A nanobody against the energy transducer TonB

The surface covered by this nanobody was a long loop of TonB from Paracoccaceae, together with neighboring helices and the edge of a strand.

Target sequence, possibly a single domain: MGSASTDAMSSVIELRAHMRPDGGVERVEMLSANGPSEAGNRTAYETARRAVMRCAQNGALPADKYEQWQQIDMTFDYNAMRLR

Starting nanobody: QVQLQESGGGLVQAGGSLRLSCAASGTISGYLIMGWYRQAPGKQREWVAGILSNGNTLYADFVKGRFTISRDNAKNTVFLQMNSLKPEDTAVYYCNRVLLSPGFAYDPWGKGTQVTVSS

Backbone model:
Amino acid sequence: MGSASTDAMSSVIELRAHMRPDGGVERVEMLSANGPSEAGNRTAYETARRAVMRCAQNGALPADKYEQWQQIDMTFDYNAMRLR
Amino acid sequence: QVQLQESGGGLVQAGGSLRLSCAASGTISGYLIMGWYRQAPGKQREWVAGILSNGNTLYADFVKGRFTISRDNAKNTVFLQMNSLKPEDTAVYYCNRVLLSPGFAYDPWGKGTQVTVSS
Repeated sequence: MGSASTDAMSSVIELRAHMRPDGGVERVEMLSANGPSEAGNRTAYETARRAVMRCAQNGALPADKYEQWQQIDMTFDYNAMRLR
Repeated sequence: QVQLQESGGGLVQAGGSLRLSCAASGTISGYLIMGWYRQAPGKQREWVAGILSNGNTLYADFVKGRFTISRDNAKNTVFLQMNSLKPEDTAVYYCNRVLLSPGFAYDPWGKGTQVTVSS
């Protein structure tokens, strides 16, 4: 059994971003985690959540389609330090 | 950080079809939405179609079923299939994405690809 830091490096986290109508991220929800420990998964989730909260738009989102993008699911692979 | 390159535009008669491609110069990951936009001379850039990270698609109302956004298995290329083209579709078409990573960075807009539809 590895340390919490080592365990987090093995975690793949499924997330849901809850979007505000203006295109900002309101909050992030963990949907699932597959790492070897709860502490490791929590560390990976917090890292991913902070990154997603700081994401910025590079183009306008269609406000009239908000109900279709108000929740966006994604996968974060902590080992690669990136969202997929 | 990636650079996006649009291609596939051209001159086509009304009613014709074109398929646009949006290719990345590097590894793409961690996006919420990738989208196609267009800009006609003297107008603001407007959203055309989008594909979410989970694969769901969105279209502007003016598309009315004529265009289809898709992506390949590697997710490094996104396509816009445009059918039943009309002169009002004439514009430069651009693609872009929301970049998600531990480091924050904007992707620059590409040069776009010109679509010209003659009557």

Numbering ran sequentially along each chain, without an antibody scheme. All structures and binding outcomes here came from computation, and none was measured.

At the start, the binder's CDR3 lay along target R54 to N58, CDR1 reached target L61, I72 and M74, and CDR2 met target Q68, W69 and D73. Each round made swaps in the binder and compared the result with the baseline, the best design up to that point.

Round 1. F104W+Y106H was disfavored by the calculation. In CDR3, F104 had made no lasting contact, while Y106 had rested against target A56 and N58. The variant could not be placed reliably, so neither the bulkier tryptophan nor the smaller histidine could be singled out.

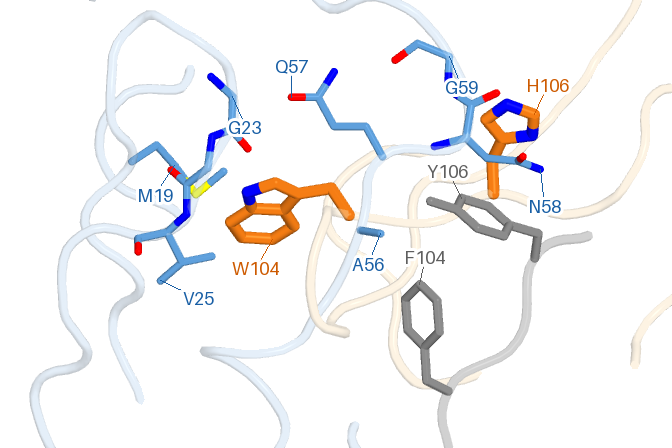
F104W+Y106H laid onto the earlier pose near target A56 to G59, with old side chains gray, new ones orange and target residues blue. Here and below, any dashes link polar atoms that lie close in one sampled model; some don't hold up in repeat predictions, and the text doesn't count them.

Round 2. The calculation strongly disfavored V98D+Y106F. V98 in CDR3 had only grazed target A56 to N58, and the variant's position was uncertain. Burying a charge beside that loop may have been costly, though Y106 also lost its hydroxyl.

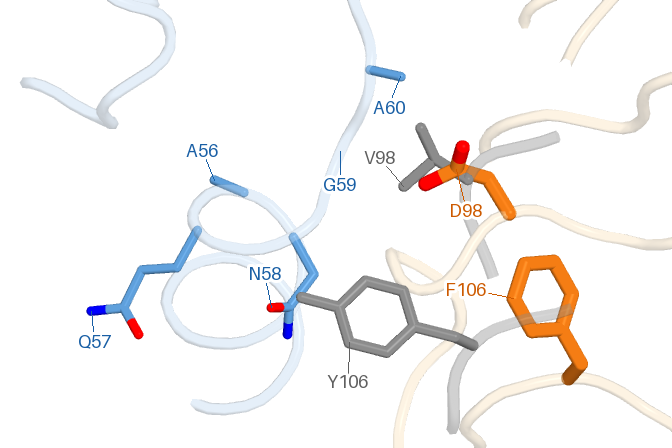
V98D+Y106F beside target A56 to A60.

Round 3. L58H+D107I was also heavily disfavored. L58 in CDR2 had leaned on target Q68 and W69, and the backbone of D107 in CDR3 had hydrogen-bonded to target N58. No dependable pose emerged. Histidine plausibly made a poorer partner for the tryptophan, but the swaps were not separated.

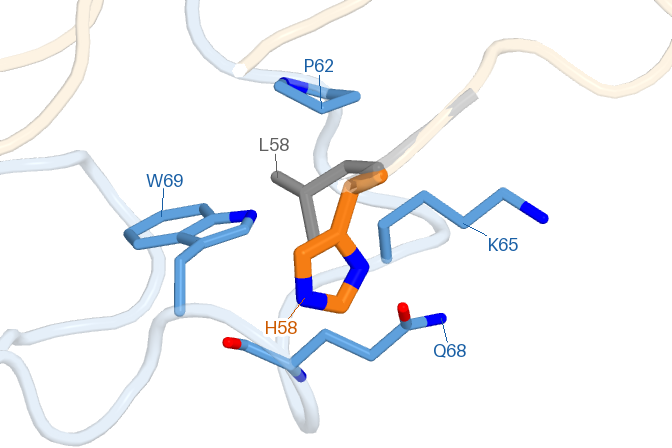
L58H laid onto the earlier pose near target P62, K65, Q68 and W69.

Round 4. L52M+T57M, both in CDR2, was disfavored. L52 had sat against target W69, and T57 had brushed target Q68. Flexible methionines may have fitted this patch less well, although the model was too uncertain to show it.

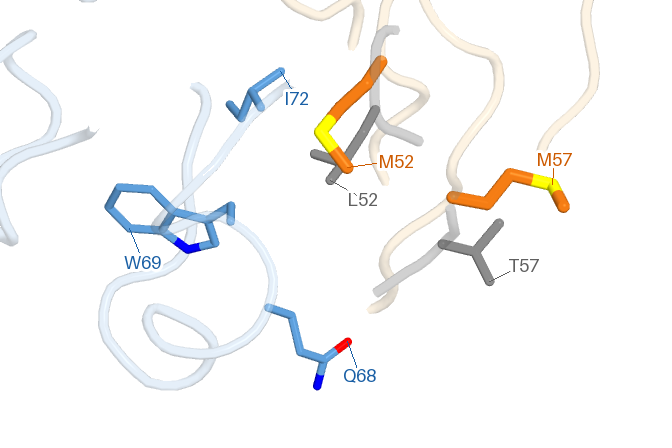
L52M+T57M near target Q68, W69 and I72.

Round 5. L58N+L100V was disfavored by a wide margin. L58 had covered target Q68 and W69, and L100 in CDR3 had met target C55 and L83. The new complex was poorly defined. As in round 3, a more polar residue at binder position 58 accompanied the decline, hinting that W69 suited a nonpolar neighbor.

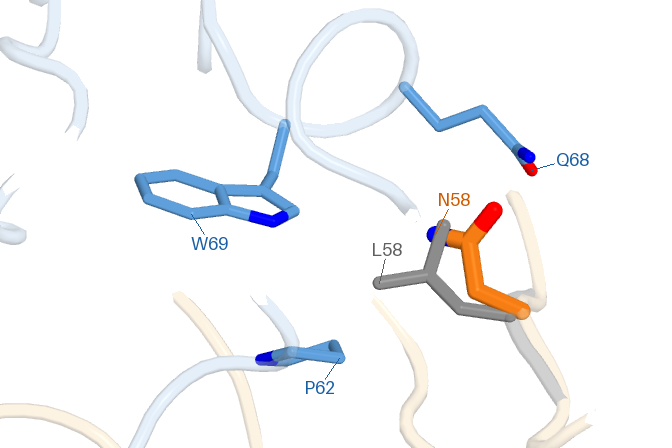
L58N laid onto the earlier pose near target P62, Q68 and W69.

Round 6. The calculation disfavored L32F+Y59T. L32 in CDR1 had contacted target M74, while Y59 in CDR2 had just reached target K65. The rigid phenylalanine might have crowded its site, but without a trustworthy pose that remained a guess.

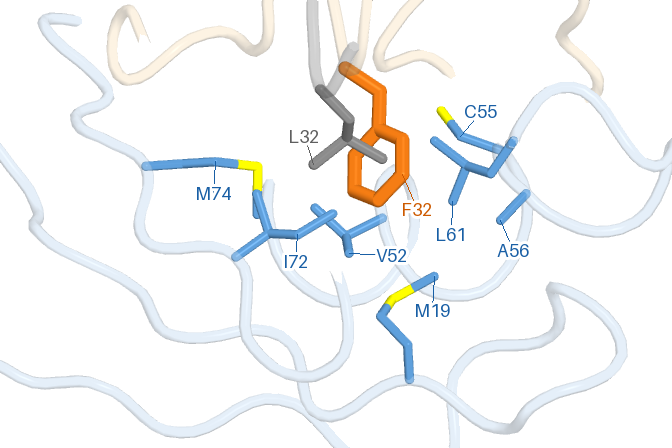
L32F among target M19, V52, C55, A56, L61, I72 and M74.

Round 7. I33A+L100S was favored and became the baseline. I33 in CDR1 had pressed against target L61 and I72, whereas alanine only skimmed L61. L100 had engaged target C55 and L83, whereas serine lightly touched target A51 and C55. The binder's D107 also lost its bond to target N58. These losses did not explain the gain, though smaller side chains may have let the loops settle more comfortably.

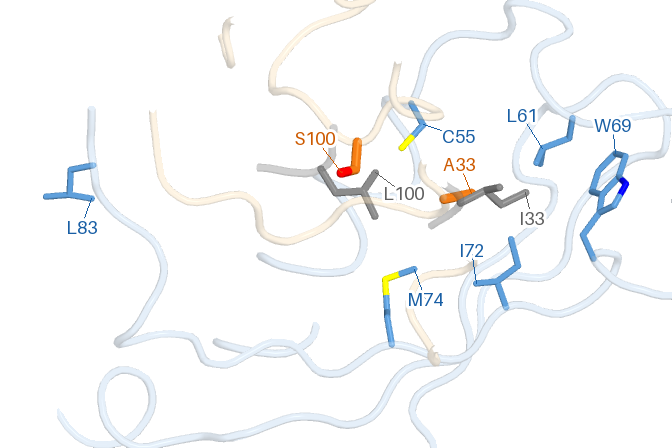
I33A+L100S with target C55, L61, W69, I72, M74 and L83.

Round 8. Added to that baseline, V98I+Y106F was disfavored. Isoleucine kept the contact that valine now made with target L61, but phenylalanine lost the tyrosine's faint touch on target N58. The binder shifted, bringing its P102 against target R54. The missing hydroxyl was a possible cause.

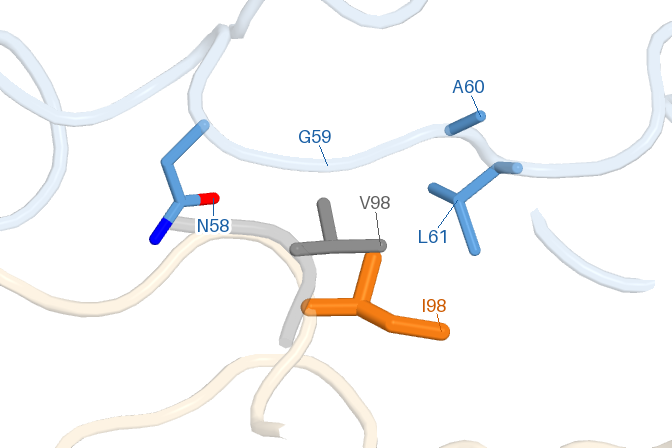
V98I beside target N58 to L61.

Round 9. L52I+Y59H was sharply disfavored. L52 had bridged target W69 and I72, and Y59 had been marginal at target K65. The variant found no convincing placement. Together with round 4, this suggested that leucine's shape mattered beyond its hydrophobicity, though neither round changed it alone.

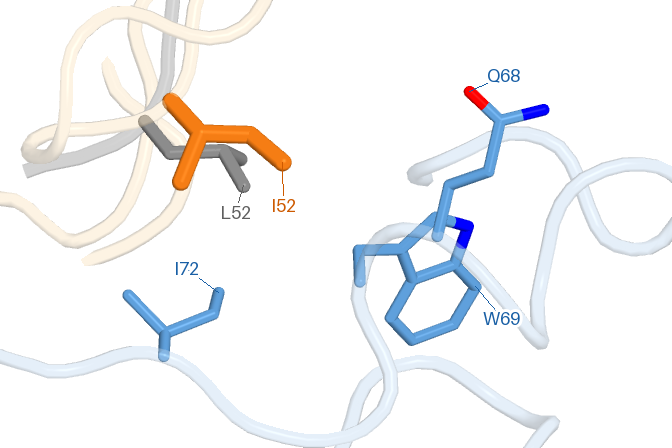
L52I near target Q68, W69 and I72.

Round 10. The calculation disfavored S53R+F104M. In CDR2, arginine extended the serine's contact with target M74 to include I72. Methionine gave up the contact F104 now made with target R54 and merely grazed target A56. A charged side chain may have been ill suited to the nonpolar strand residues.

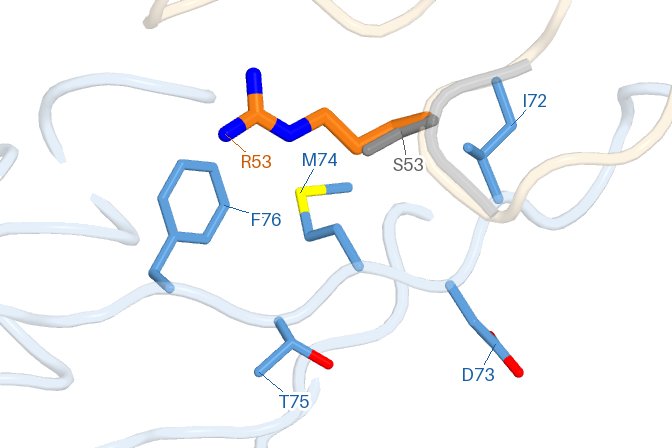
S53R along target I72 to F76.

Round 11. V98I+F104N was strongly favored and joined I33A+L100S in the baseline. Where valine had contacted target L61, I98 lay against both G59 and L61 and formed backbone hydrogen bonds with target N58 and G59. N104 left target R54 and had no steady partner. Elsewhere, the binder's L99 gained target Q57 and L61, and its framework K75 bonded to the backbone of target R84.

CDR3 seemed to have settled along the target loop, where backbone pairing could satisfy polar groups that would otherwise be buried unpaired. Because V98I had also appeared in the disfavored round 8, the credit belonged to the pair.

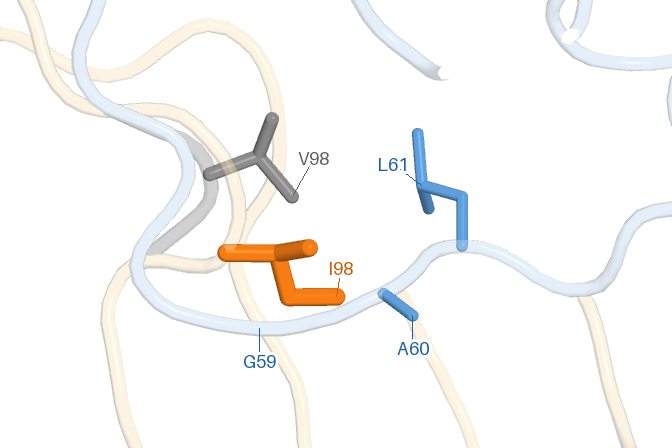
V98I against target G59, A60 and L61.

Round 12. L32Q+Y106F was strongly disfavored. L32 had by now nestled among target M19, V52, C55, I72 and M74. Glutamine instead lay by target M74 and T75, bonding to the T75 backbone, and F106 lost the tyrosine's hold on target A56 to N58. The pose moved, and the binder's Y37 lost its bond to target A60. The new hydrogen bond apparently could not repay the loss of hydrophobic burial.

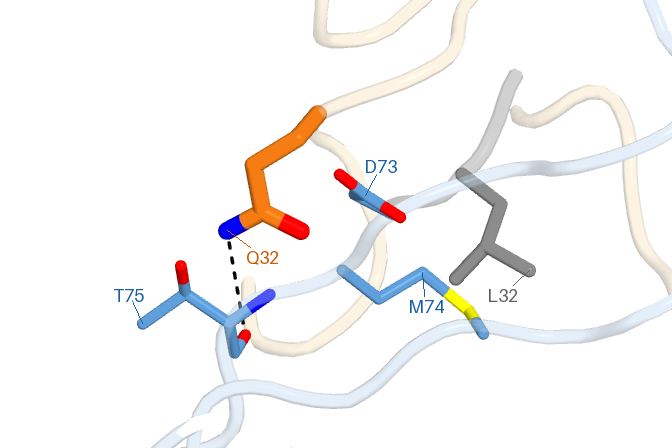
L32Q near target D73, M74 and T75, with the old binder laid onto the new pose.

Round 13. For S100A+Y106F, the calculation was again very unfavorable. S100 had paired with the backbone of target A56 and hydrogen-bonded to target N58. In a shifted pose, alanine made only glancing contacts around target V52, C55 and M74, while F106 moved from target A56 to N58 over to A60. Both swaps removed a hydroxyl, which may have loosened CDR3 from the loop.

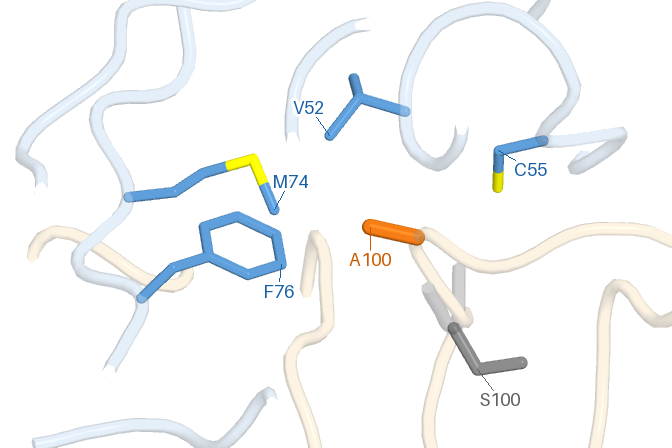
S100A near target V52, C55, M74 and F76, with the old binder laid onto the new pose.

Round 14. L32Q+S100A was disfavored by a large margin. Glutamine again left the leucine's hydrophobic pocket for target M74 and T75. A100 kept the backbone bond to target A56 but lost the bond to N58. The binder moved and shed several of the same contacts as in round 12, pointing to L32Q as a likely cause of the shift.

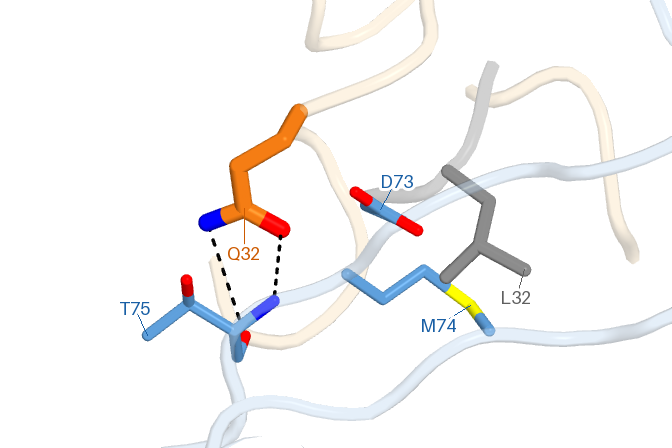
L32Q beside target D73 to T75, with the old binder laid onto the new pose.

Round 15. The calculation heavily disfavored I28S+S100A. I28 in CDR1 had lacked a steady partner, and serine only brushed target M81 and R82. A100 lost the serine's bonds to target A56 and N58, and backbone pairing broke between binder I98 and target N58 and between binder N54 and target D73. Every variant carrying S100A had fallen far, suggesting a role for that hydroxyl, although it was never changed alone.

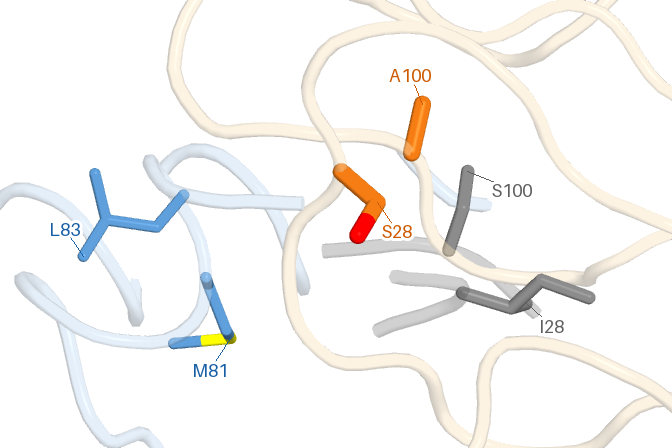
I28S+S100A near target M81 and L83, with the old binder laid onto the new pose.

Round 16. G30Y+S101N was disfavored. In CDR1, glycine had skimmed target L83, whereas tyrosine lay against target M74, F76 and M81. In CDR3, S101 had bonded to the backbone of target A51 and contacted C55, but asparagine scarcely reached target R54. The binder's I98 also lost its bond to target G59. The added aromatic contact seemed insufficient to offset a looser CDR3.

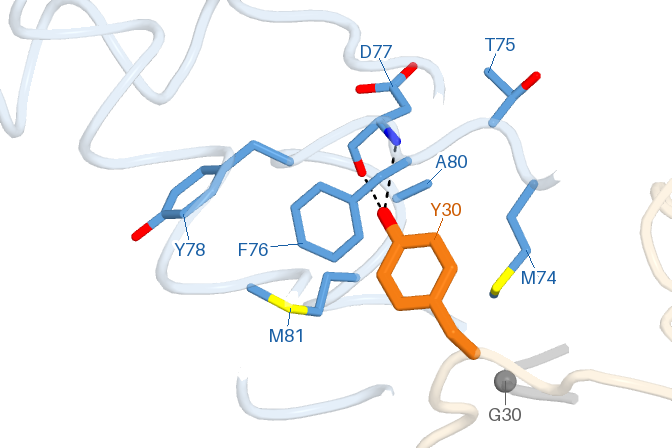
G30Y near target M74, F76 and M81.

Round 17. Y59L+G103D was markedly disfavored. Leucine, like tyrosine, hardly met target K65. G103 in CDR3 had paired with the backbone of target R54, but aspartate made no lasting contact, despite that arginine's opposite charge. Bonds to target G59, D73 and R84 also disappeared. The loop may have needed glycine's backbone freedom.

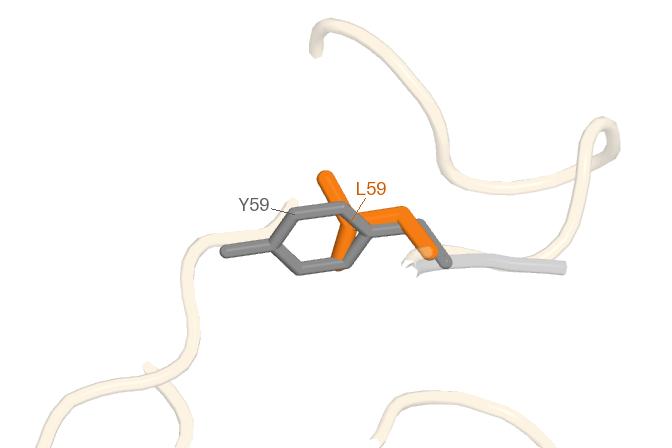
Y59L, with no target residue close enough to be drawn.

The best design was that of round 11, carrying I33A+V98I+L100S+F104N. The calculation favored it greatly over the start, with moderate confidence in its interface.

Final nanobody: QVQLQESGGGLVQAGGSLRLSCAASGTISGYLAMGWYRQAPGKQREWVAGILSNGNTLYADFVKGRFTISRDNAKNTVFLQMNSLKPEDTAVYYCNRILSSPGNAYDPWGKGTQVTVSS

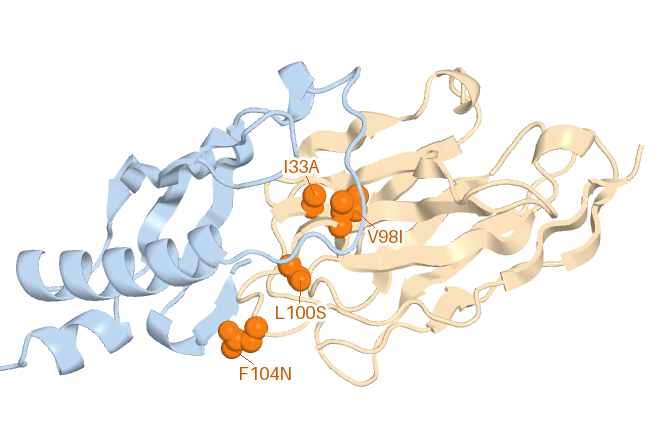
The final complex, with the target pale blue, the binder pale orange and side chains that differ from the start as orange spheres.

For this target, the predictions favored a CDR3 hydrogen-bonded along target R54 to G59, with nonpolar anchors beside it. On the binder, that meant isoleucine at 98 against target L61, small polar serines at 100 and 101, glycine at 103 and tyrosine at 106. Leucine at 32 filled the pocket around target V52, I72 and M74, leucines at 52 and 58 covered target W69, and S53 and N54 bonded to the backbone of target D73. Alanine at 33 and asparagine at 104 belonged to favored pairs while offering little direct contact.

The predictions argued against polar replacements for those leucines, reshaping L32 or L52, removing the hydroxyls at 100 and 106, and adding contacts at the expense of backbone pairing. Since all swaps came in pairs, each single-position preference remained an inference.